User: An arginine flanked by two acidic residues stands out on a strand of this target, a YgiT-type zinc finger protein from Chloroflexota. How does a nanobody meet that surface?

Target sequence: MICIVCREAYTTQSLTSIQFERDEFRAMVKKIPAQVCPACGESYLEEGIAEELLKRVQDIMAEGEMDVVLEYR

Starting nanobody: QVQLQESGGGLVQAGGSLRLSCAASGNISHILDSGWYRQAPGKERELVAGIYSSGDTKYADSVKGRFTISRDNAKNTVYLQMNSLKPEDTAVYYCAVTRLIMRGGPTFRDYWGQGTQVTVSS

Backbone model:
Amino acid sequence: MICIVCREAYTTQSLTSIQFERDEFRAMVKKIPAQVCPACGESYLEEGIAEELLKRVQDIMAEGEMDVVLEYR
Amino acid sequence: QVQLQESGGGLVQAGGSLRLSCAASGNISHILDSGWYRQAPGKERELVAGIYSSGDTKYADSVKGRFTISRDNAKNTVYLQMNSLKPEDTAVYYCAVTRLIMRGGPTFRDYWGQGTQVTVSS
């Protein structure tokens, strides 16, 4: 799709990551599928990926681990 | 983007009850969790109660059995029922919401209300 922020390029299928910190909890989720604009770097997640990401973060927090690095898959 | 409006605070005698409300407006999609925090003078802000988007709840040990968090999705409002109040519950209570932001590289963003004073007299 054409980037809706910069309007200078079409997005490409790529991978992104997210880091979340709260108090002593820290999580990094790598290799998240996203459309990324090569011109401005804007990332776009699909709704289903966002929902799964939220569920994974909730589950990790509930397990009580303090530092977690994982791949989306 | 997200605005939080707290209400329900005030002065109450020990043993009494209060119900706090947090009404959310604006872009309230992709919520990780919502919760209530409190900060007493000279102390750090602490979690009181939280509710995940799944509905699962968590509580600080000091309030278990006395406080109940709940959510009304139709009104986009989170409640804190506070029973059997003690003077040590005196604090400013803050509502907070954490959202996943899907644009600009994904990130989690916290939104805070301005706080409501709860004072429990002996």

Expert: That arginine, target R22, forms a salt bridge with binder D33 in CDR1. Nearby, binder L32, L100 and F108 cover a hydrophobic patch where the target's strand meets a helix. Numbering is sequential along each chain, rather than by an antibody scheme. All structures and outcomes here are computed predictions, untested by experiment.

User: Each round makes substitutions in the parent sequence, the best nanobody so far. What does L100F/D110N in CDR3 do?

Expert: It ranks far lower, so the parent sequence stays. Binder L100 sits against target A50, L53 and L54, while D110 only grazes target R22. A phenyl ring may be too bulky there, but the variant has no reliable predicted structure to show it.

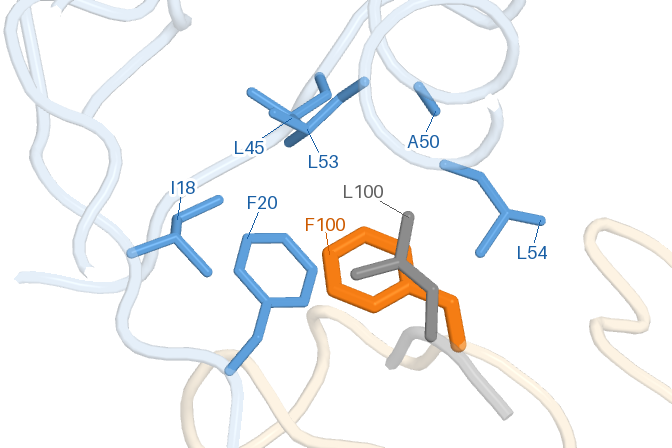
L100F near target A50, L53 and L54, with the old side chain gray, the new one orange and target residues blue. In every panel, a dashed line is a polar contact in that particular model; a bond that most other predictions lack is treated as absent in the text.

User: And D33F/P106I?

Expert: This pair is predicted to boost binding and becomes the parent sequence. Binder F33 trades the R22 salt bridge for hydrophobic contact with target L54. In CDR3, I106 keeps target I18 and L45 and exchanges T16 for S43. The whole pose shifts, moving binder L32 off target F20 and onto E47 and A50, so the gain may reflect the new placement.

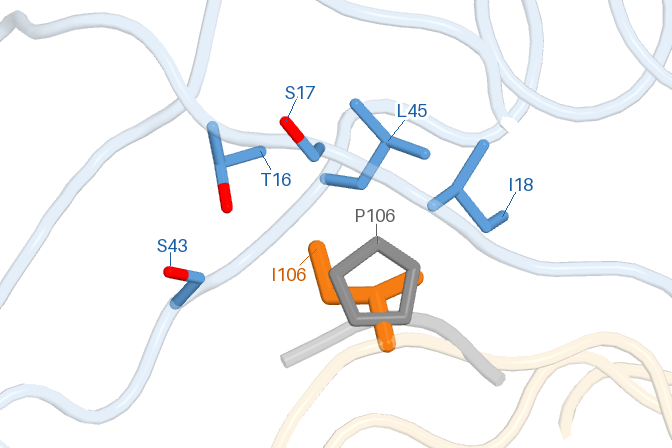
P106I beside target T16, I18, S43 and L45.

User: What about S53K in CDR2 with T98V in CDR3?

Expert: They are predicted to stabilize the complex, and both carry forward. Binder S53 hydrogen-bonds to target E51, whereas the longer, positive lysine forms a salt bridge with E47. V98 keeps threonine's contact with target L54, replacing a hydroxyl with a methyl that plausibly suits a leucine neighbor. Either could be responsible.

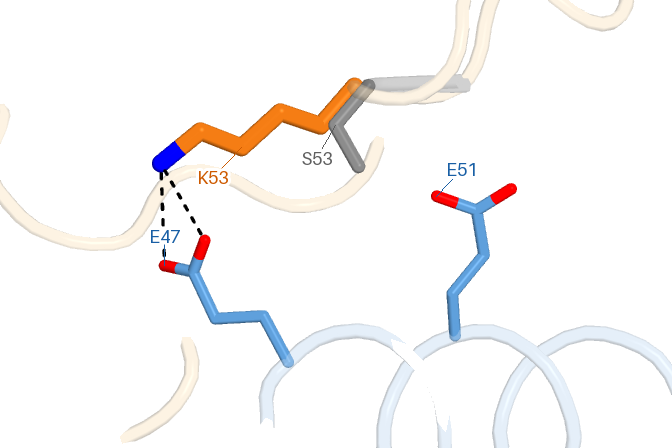
S53K with target E47 and E51.

User: How does D56L/M102R fare?

Expert: It ranks about level, leaving the parent sequence in place. In CDR2, L56 removes a repulsion with target E51 but reduces the K55 salt bridge to simple contact. In CDR3, R102 leaves target Y44 and L45 for a salt bridge with E42 and a hydrogen bond to the S43 backbone. These trades may cancel.

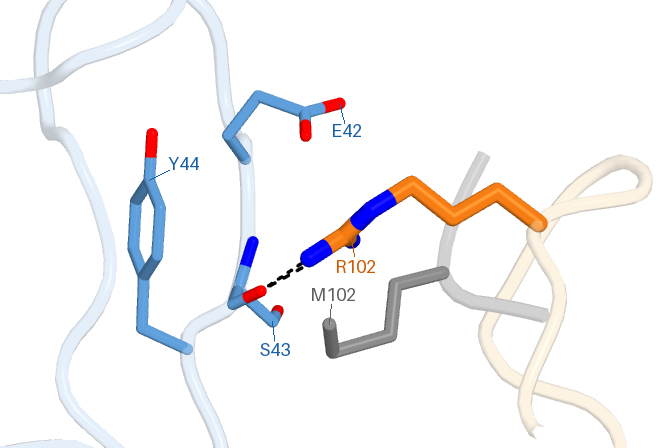
M102R near target E42, S43 and Y44, with the old binder laid onto the new pose.

User: What happens with V98P/L100V?

Expert: Predicted binding diminishes sharply, and the pair is dropped. Binder P98 still touches target L54, but the shorter V100 loses leucine's contact with A50. Lost reach could explain this, as could proline constraining the base of CDR3.

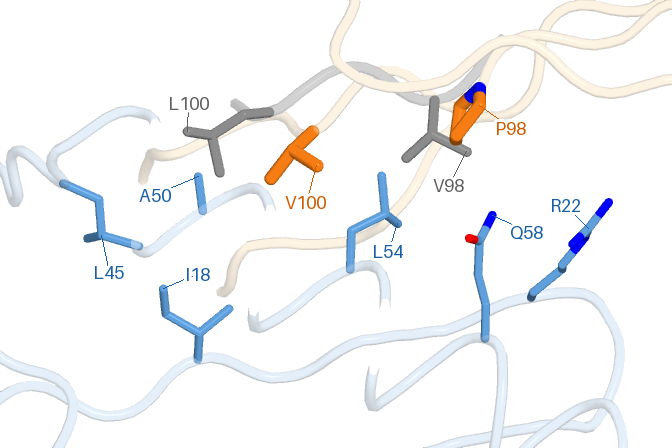
V98P/L100V near target A50 and L54.

User: And Y52H/M102T?

Expert: These are predicted to be tolerated, though not adopted. In CDR2, H52 keeps target E51 and K55 but loses tyrosine's L54 contact and Q58 hydrogen bond. Binder T102 swaps Y44 and L45 for hydrogen bonds to target E42 and the S43 backbone. That edge appears to accept polar or hydrophobic partners.

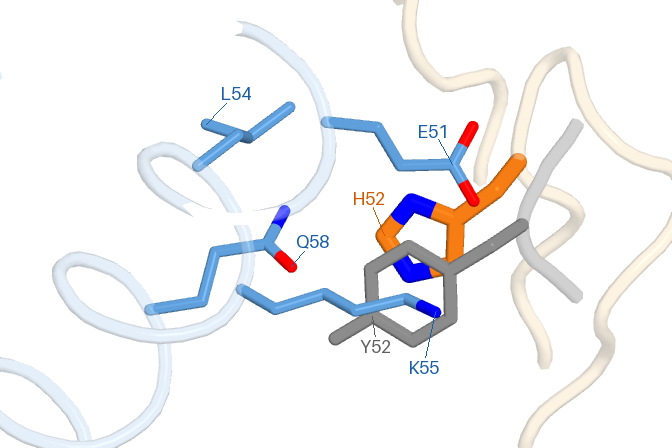
Y52H beside target E51, L54, K55 and Q58.

User: How about L32F/L100I?

Expert: The variant ranks lower and is set aside. Binder F32 keeps target E47 and A50 but exchanges L54 for E51, perhaps a poorer neighbor for a nonpolar ring. I100 still reaches target A50, though branching nearer the backbone could alter its fit.

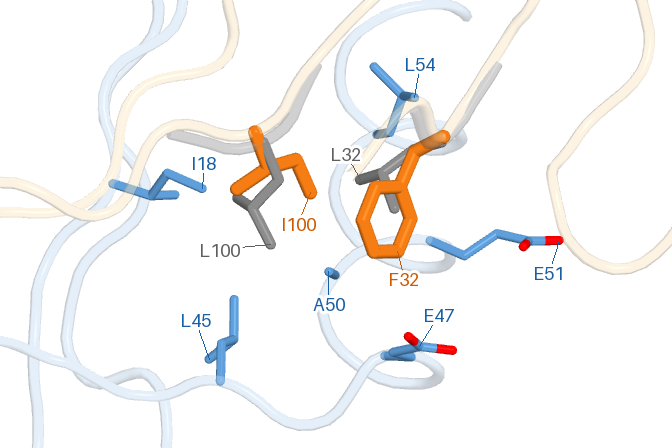
L32F/L100I among target E47, A50, E51 and L54.

User: What does K53S/T107S do?

Expert: The ranking hardly moves, and the parent sequence stands. Binder S53 recovers its hydrogen bond to target E51 in place of the E47 salt bridge. In CDR3, S107 rests against target Q19, which threonine only brushes. The salt bridge seems dispensable, unless S107 offsets its loss.

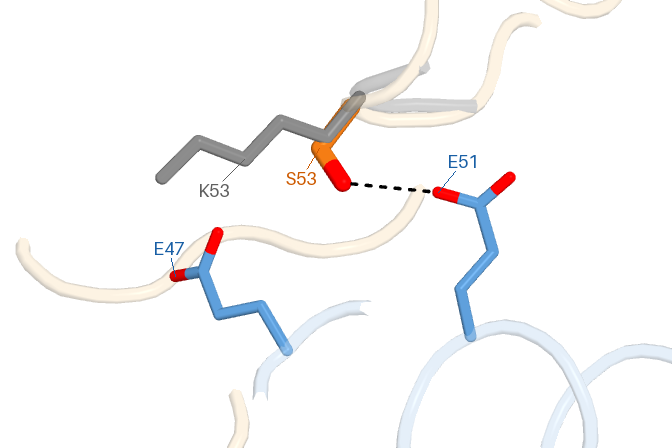
K53S with target E47 and E51.

User: And F33Y/G104H?

Expert: No real change in binding is predicted, so neither is kept. Binder F33 now only skims target L54 and Q58, and tyrosine contacts both more fully. In CDR3, H104 preserves glycine's hydrogen bond to target E42, which uses the binder's backbone and needs no particular side chain.

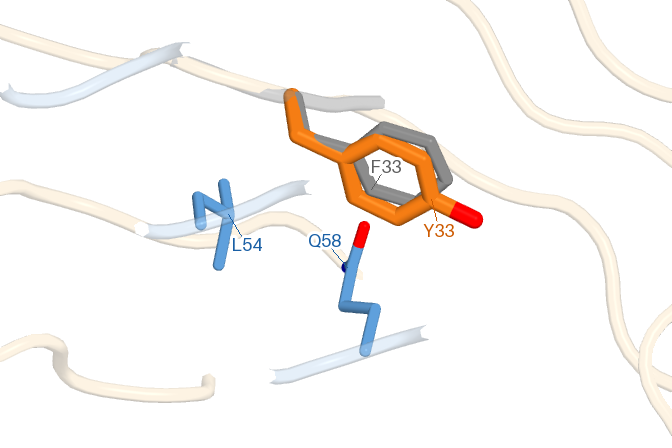
F33Y next to target L54 and Q58.

User: What comes of F33S/D110G?

Expert: It is predicted to be severely damaging and is discarded. Binder S33 skims the same residues as phenylalanine. D110, however, now lies against target F20 and forms a salt bridge with R22. Glycine loses both, gaining a backbone hydrogen bond to target E21, and framework R45 loses its salt bridge with target D23. Disruption around R22 is a likely cause.

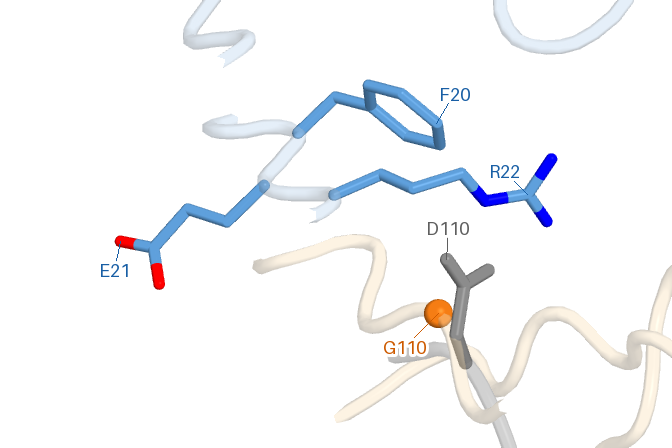
D110G by target F20, E21 and R22.

User: And G104D/D110G?

Expert: This also ranks far below the parent sequence, which stays. Binder D104 loses the backbone hydrogen bond and puts a negative charge near target E42, while G110 makes no lasting contact. Two large drops sharing D110G point toward that aspartate, although neither isolates it.

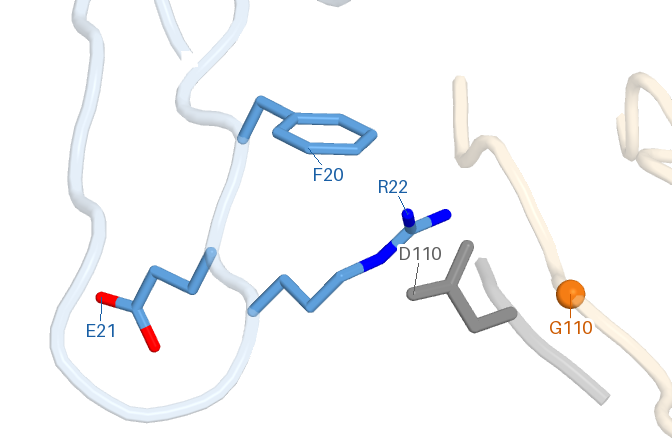
D110G near target F20, E21 and R22.

User: What about L100A/F108M?

Expert: The pair is predicted to destabilize the complex greatly and is rejected. Binder A100 no longer reaches target A50. In CDR3, M108 keeps target I18, F20, A50 and L54 and the backbone hydrogen bond to Q19, but loses L53. Together they probably leave the hydrophobic patch underfilled.

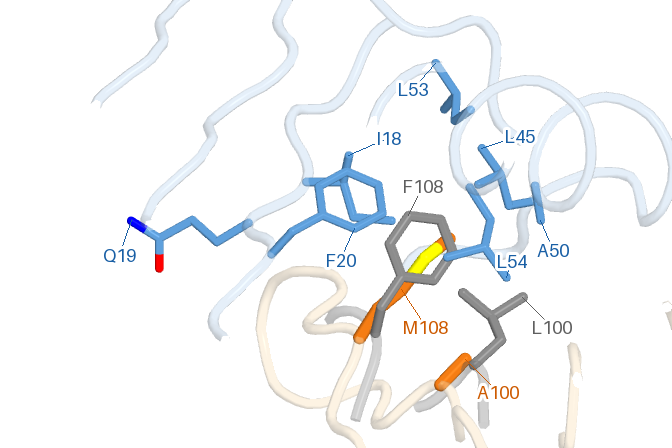
F108M/L100A with target I18, F20, A50, L53 and L54.

User: How does K53R/S54N in CDR2 compare?

Expert: It ranks lower and is not retained. Binder R53 preserves the salt bridge with target E47. N54 loses serine's side-chain hydrogen bond to target E51 but keeps the backbone one. Such small contact changes do not clearly explain the drop.

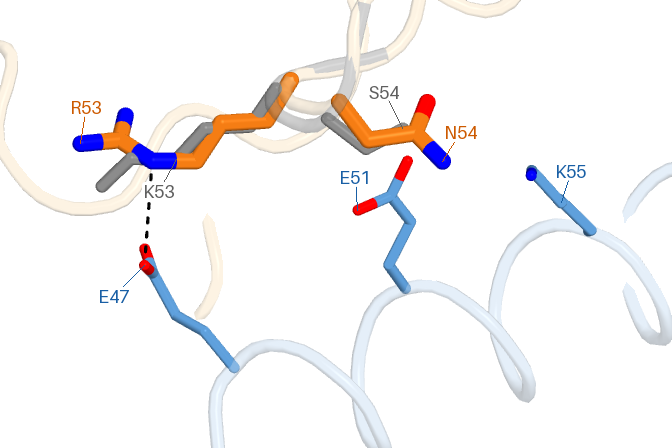
K53R/S54N beside target E47, E51 and K55.

User: And L32H/F33I in CDR1?

Expert: Binding is predicted to diminish greatly, so the parent sequence holds. Binder H32 retains target L54 but loses E47 and A50, and I33 contacts L54. Binder L100 also leaves A50, suggesting that the more polar histidine, or the reshaped neighbor, unsettles the hydrophobic cluster.

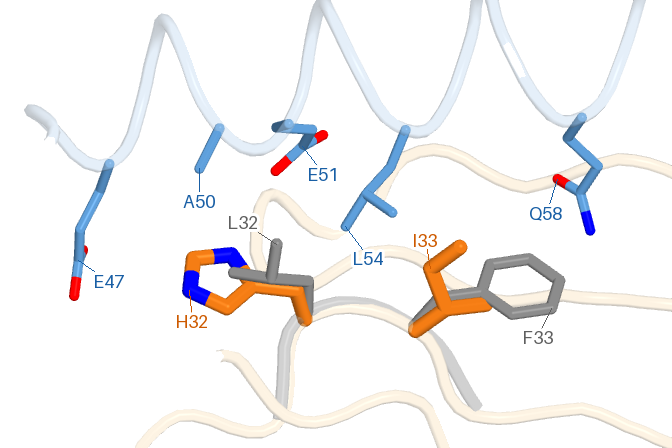
L32H/F33I near target E47, A50, L54 and Q58.

User: What does S54V/G105N do?

Expert: It is predicted to be tolerated, without displacing the parent sequence. Binder V54 touches target E51 but forfeits both hydrogen bonds, which therefore seem optional. In CDR3, G105 only grazes target E42 and N105 makes no steady contact, so little is lost.

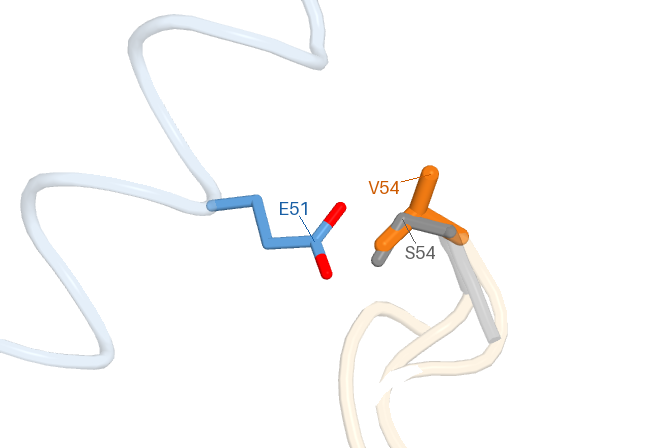
S54V next to target E51.

User: And D56N/L100R?

Expert: Heavy damage to the complex is predicted, and both are dropped. Binder N56 loses the salt bridge to target K55, but so does the tolerated D56L. Suspicion falls on R100, which abandons target A50 for a hydrogen bond to the L45 backbone and brings charge to a hydrophobic area.

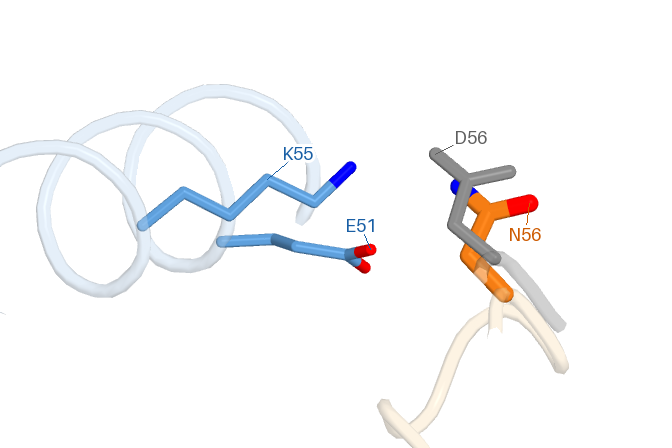
D56N with target E51 and K55.

User: How about I106P/T107S?

Expert: This is predicted to be advantageous and becomes the parent sequence. Binder P106 gives up target T16 and L45 but keeps I18, S43 and the backbone hydrogen bond to Q19, while S107 settles against Q19. Contacts alone do not explain the gain; proline may stiffen the loop in a suitable shape. Its return also suggests that D33F drives the earlier D33F/P106I improvement.

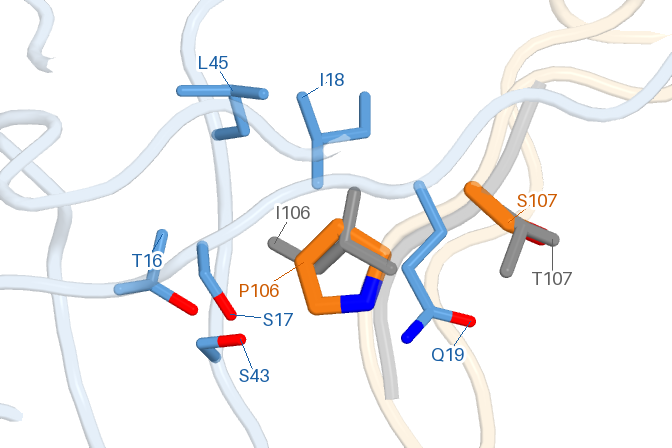
I106P/T107S along target I18, Q19, S43 and L45.

User: What happens with H30K/K58L?

Expert: The ranking is essentially unchanged, and the parent sequence stays. In CDR1, K30 only brushes target E47, losing histidine's hydrogen bond. In CDR2, L58 loses lysine's salt bridge to target D59. Neither link appears essential.

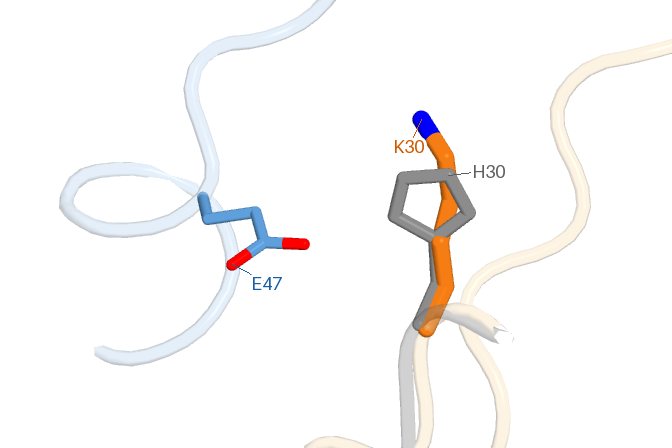
H30K near target E47.

User: Which design comes out best, and what does this target want?

Expert: The best carries D33F/S53K/T98V/T107S and ranks far higher than the start, with a confidently predicted interface.

Final nanobody: QVQLQESGGGLVQAGGSLRLSCAASGNISHILFSGWYRQAPGKERELVAGIYKSGDTKYADSVKGRFTISRDNAKNTVYLQMNSLKPEDTAVYYCAVVRLIMRGGPSFRDYWGQGTQVTVSS

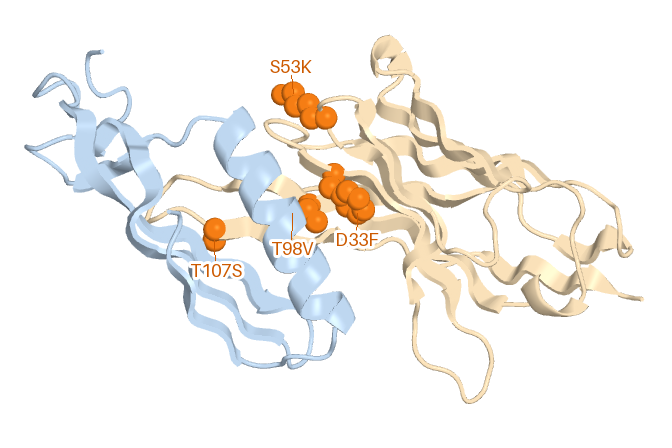
The final complex, with the target pale blue, the binder pale orange and the side chains that differ from the start as orange spheres.

The predictions favor hydrophobic cover over target I18, F20, A50, L53 and L54, supplied by binder F108, L32, L100 and V98, with an aromatic at binder position 33. They also favor binder D110 opposite target R22, backed by framework Y37 and W112, and backbone hydrogen bonds from binder P106 and F108 to target Q19.

Binder positions 30, 52, 58 and 102 accept other chemistry, and either lysine or serine at 53 suits the target's acidic helix face. The changes to avoid are replacing binder L32 or L100, removing D110, and probably placing an acid near target E42. Because substitutions come in pairs, each single-position preference remains an inference.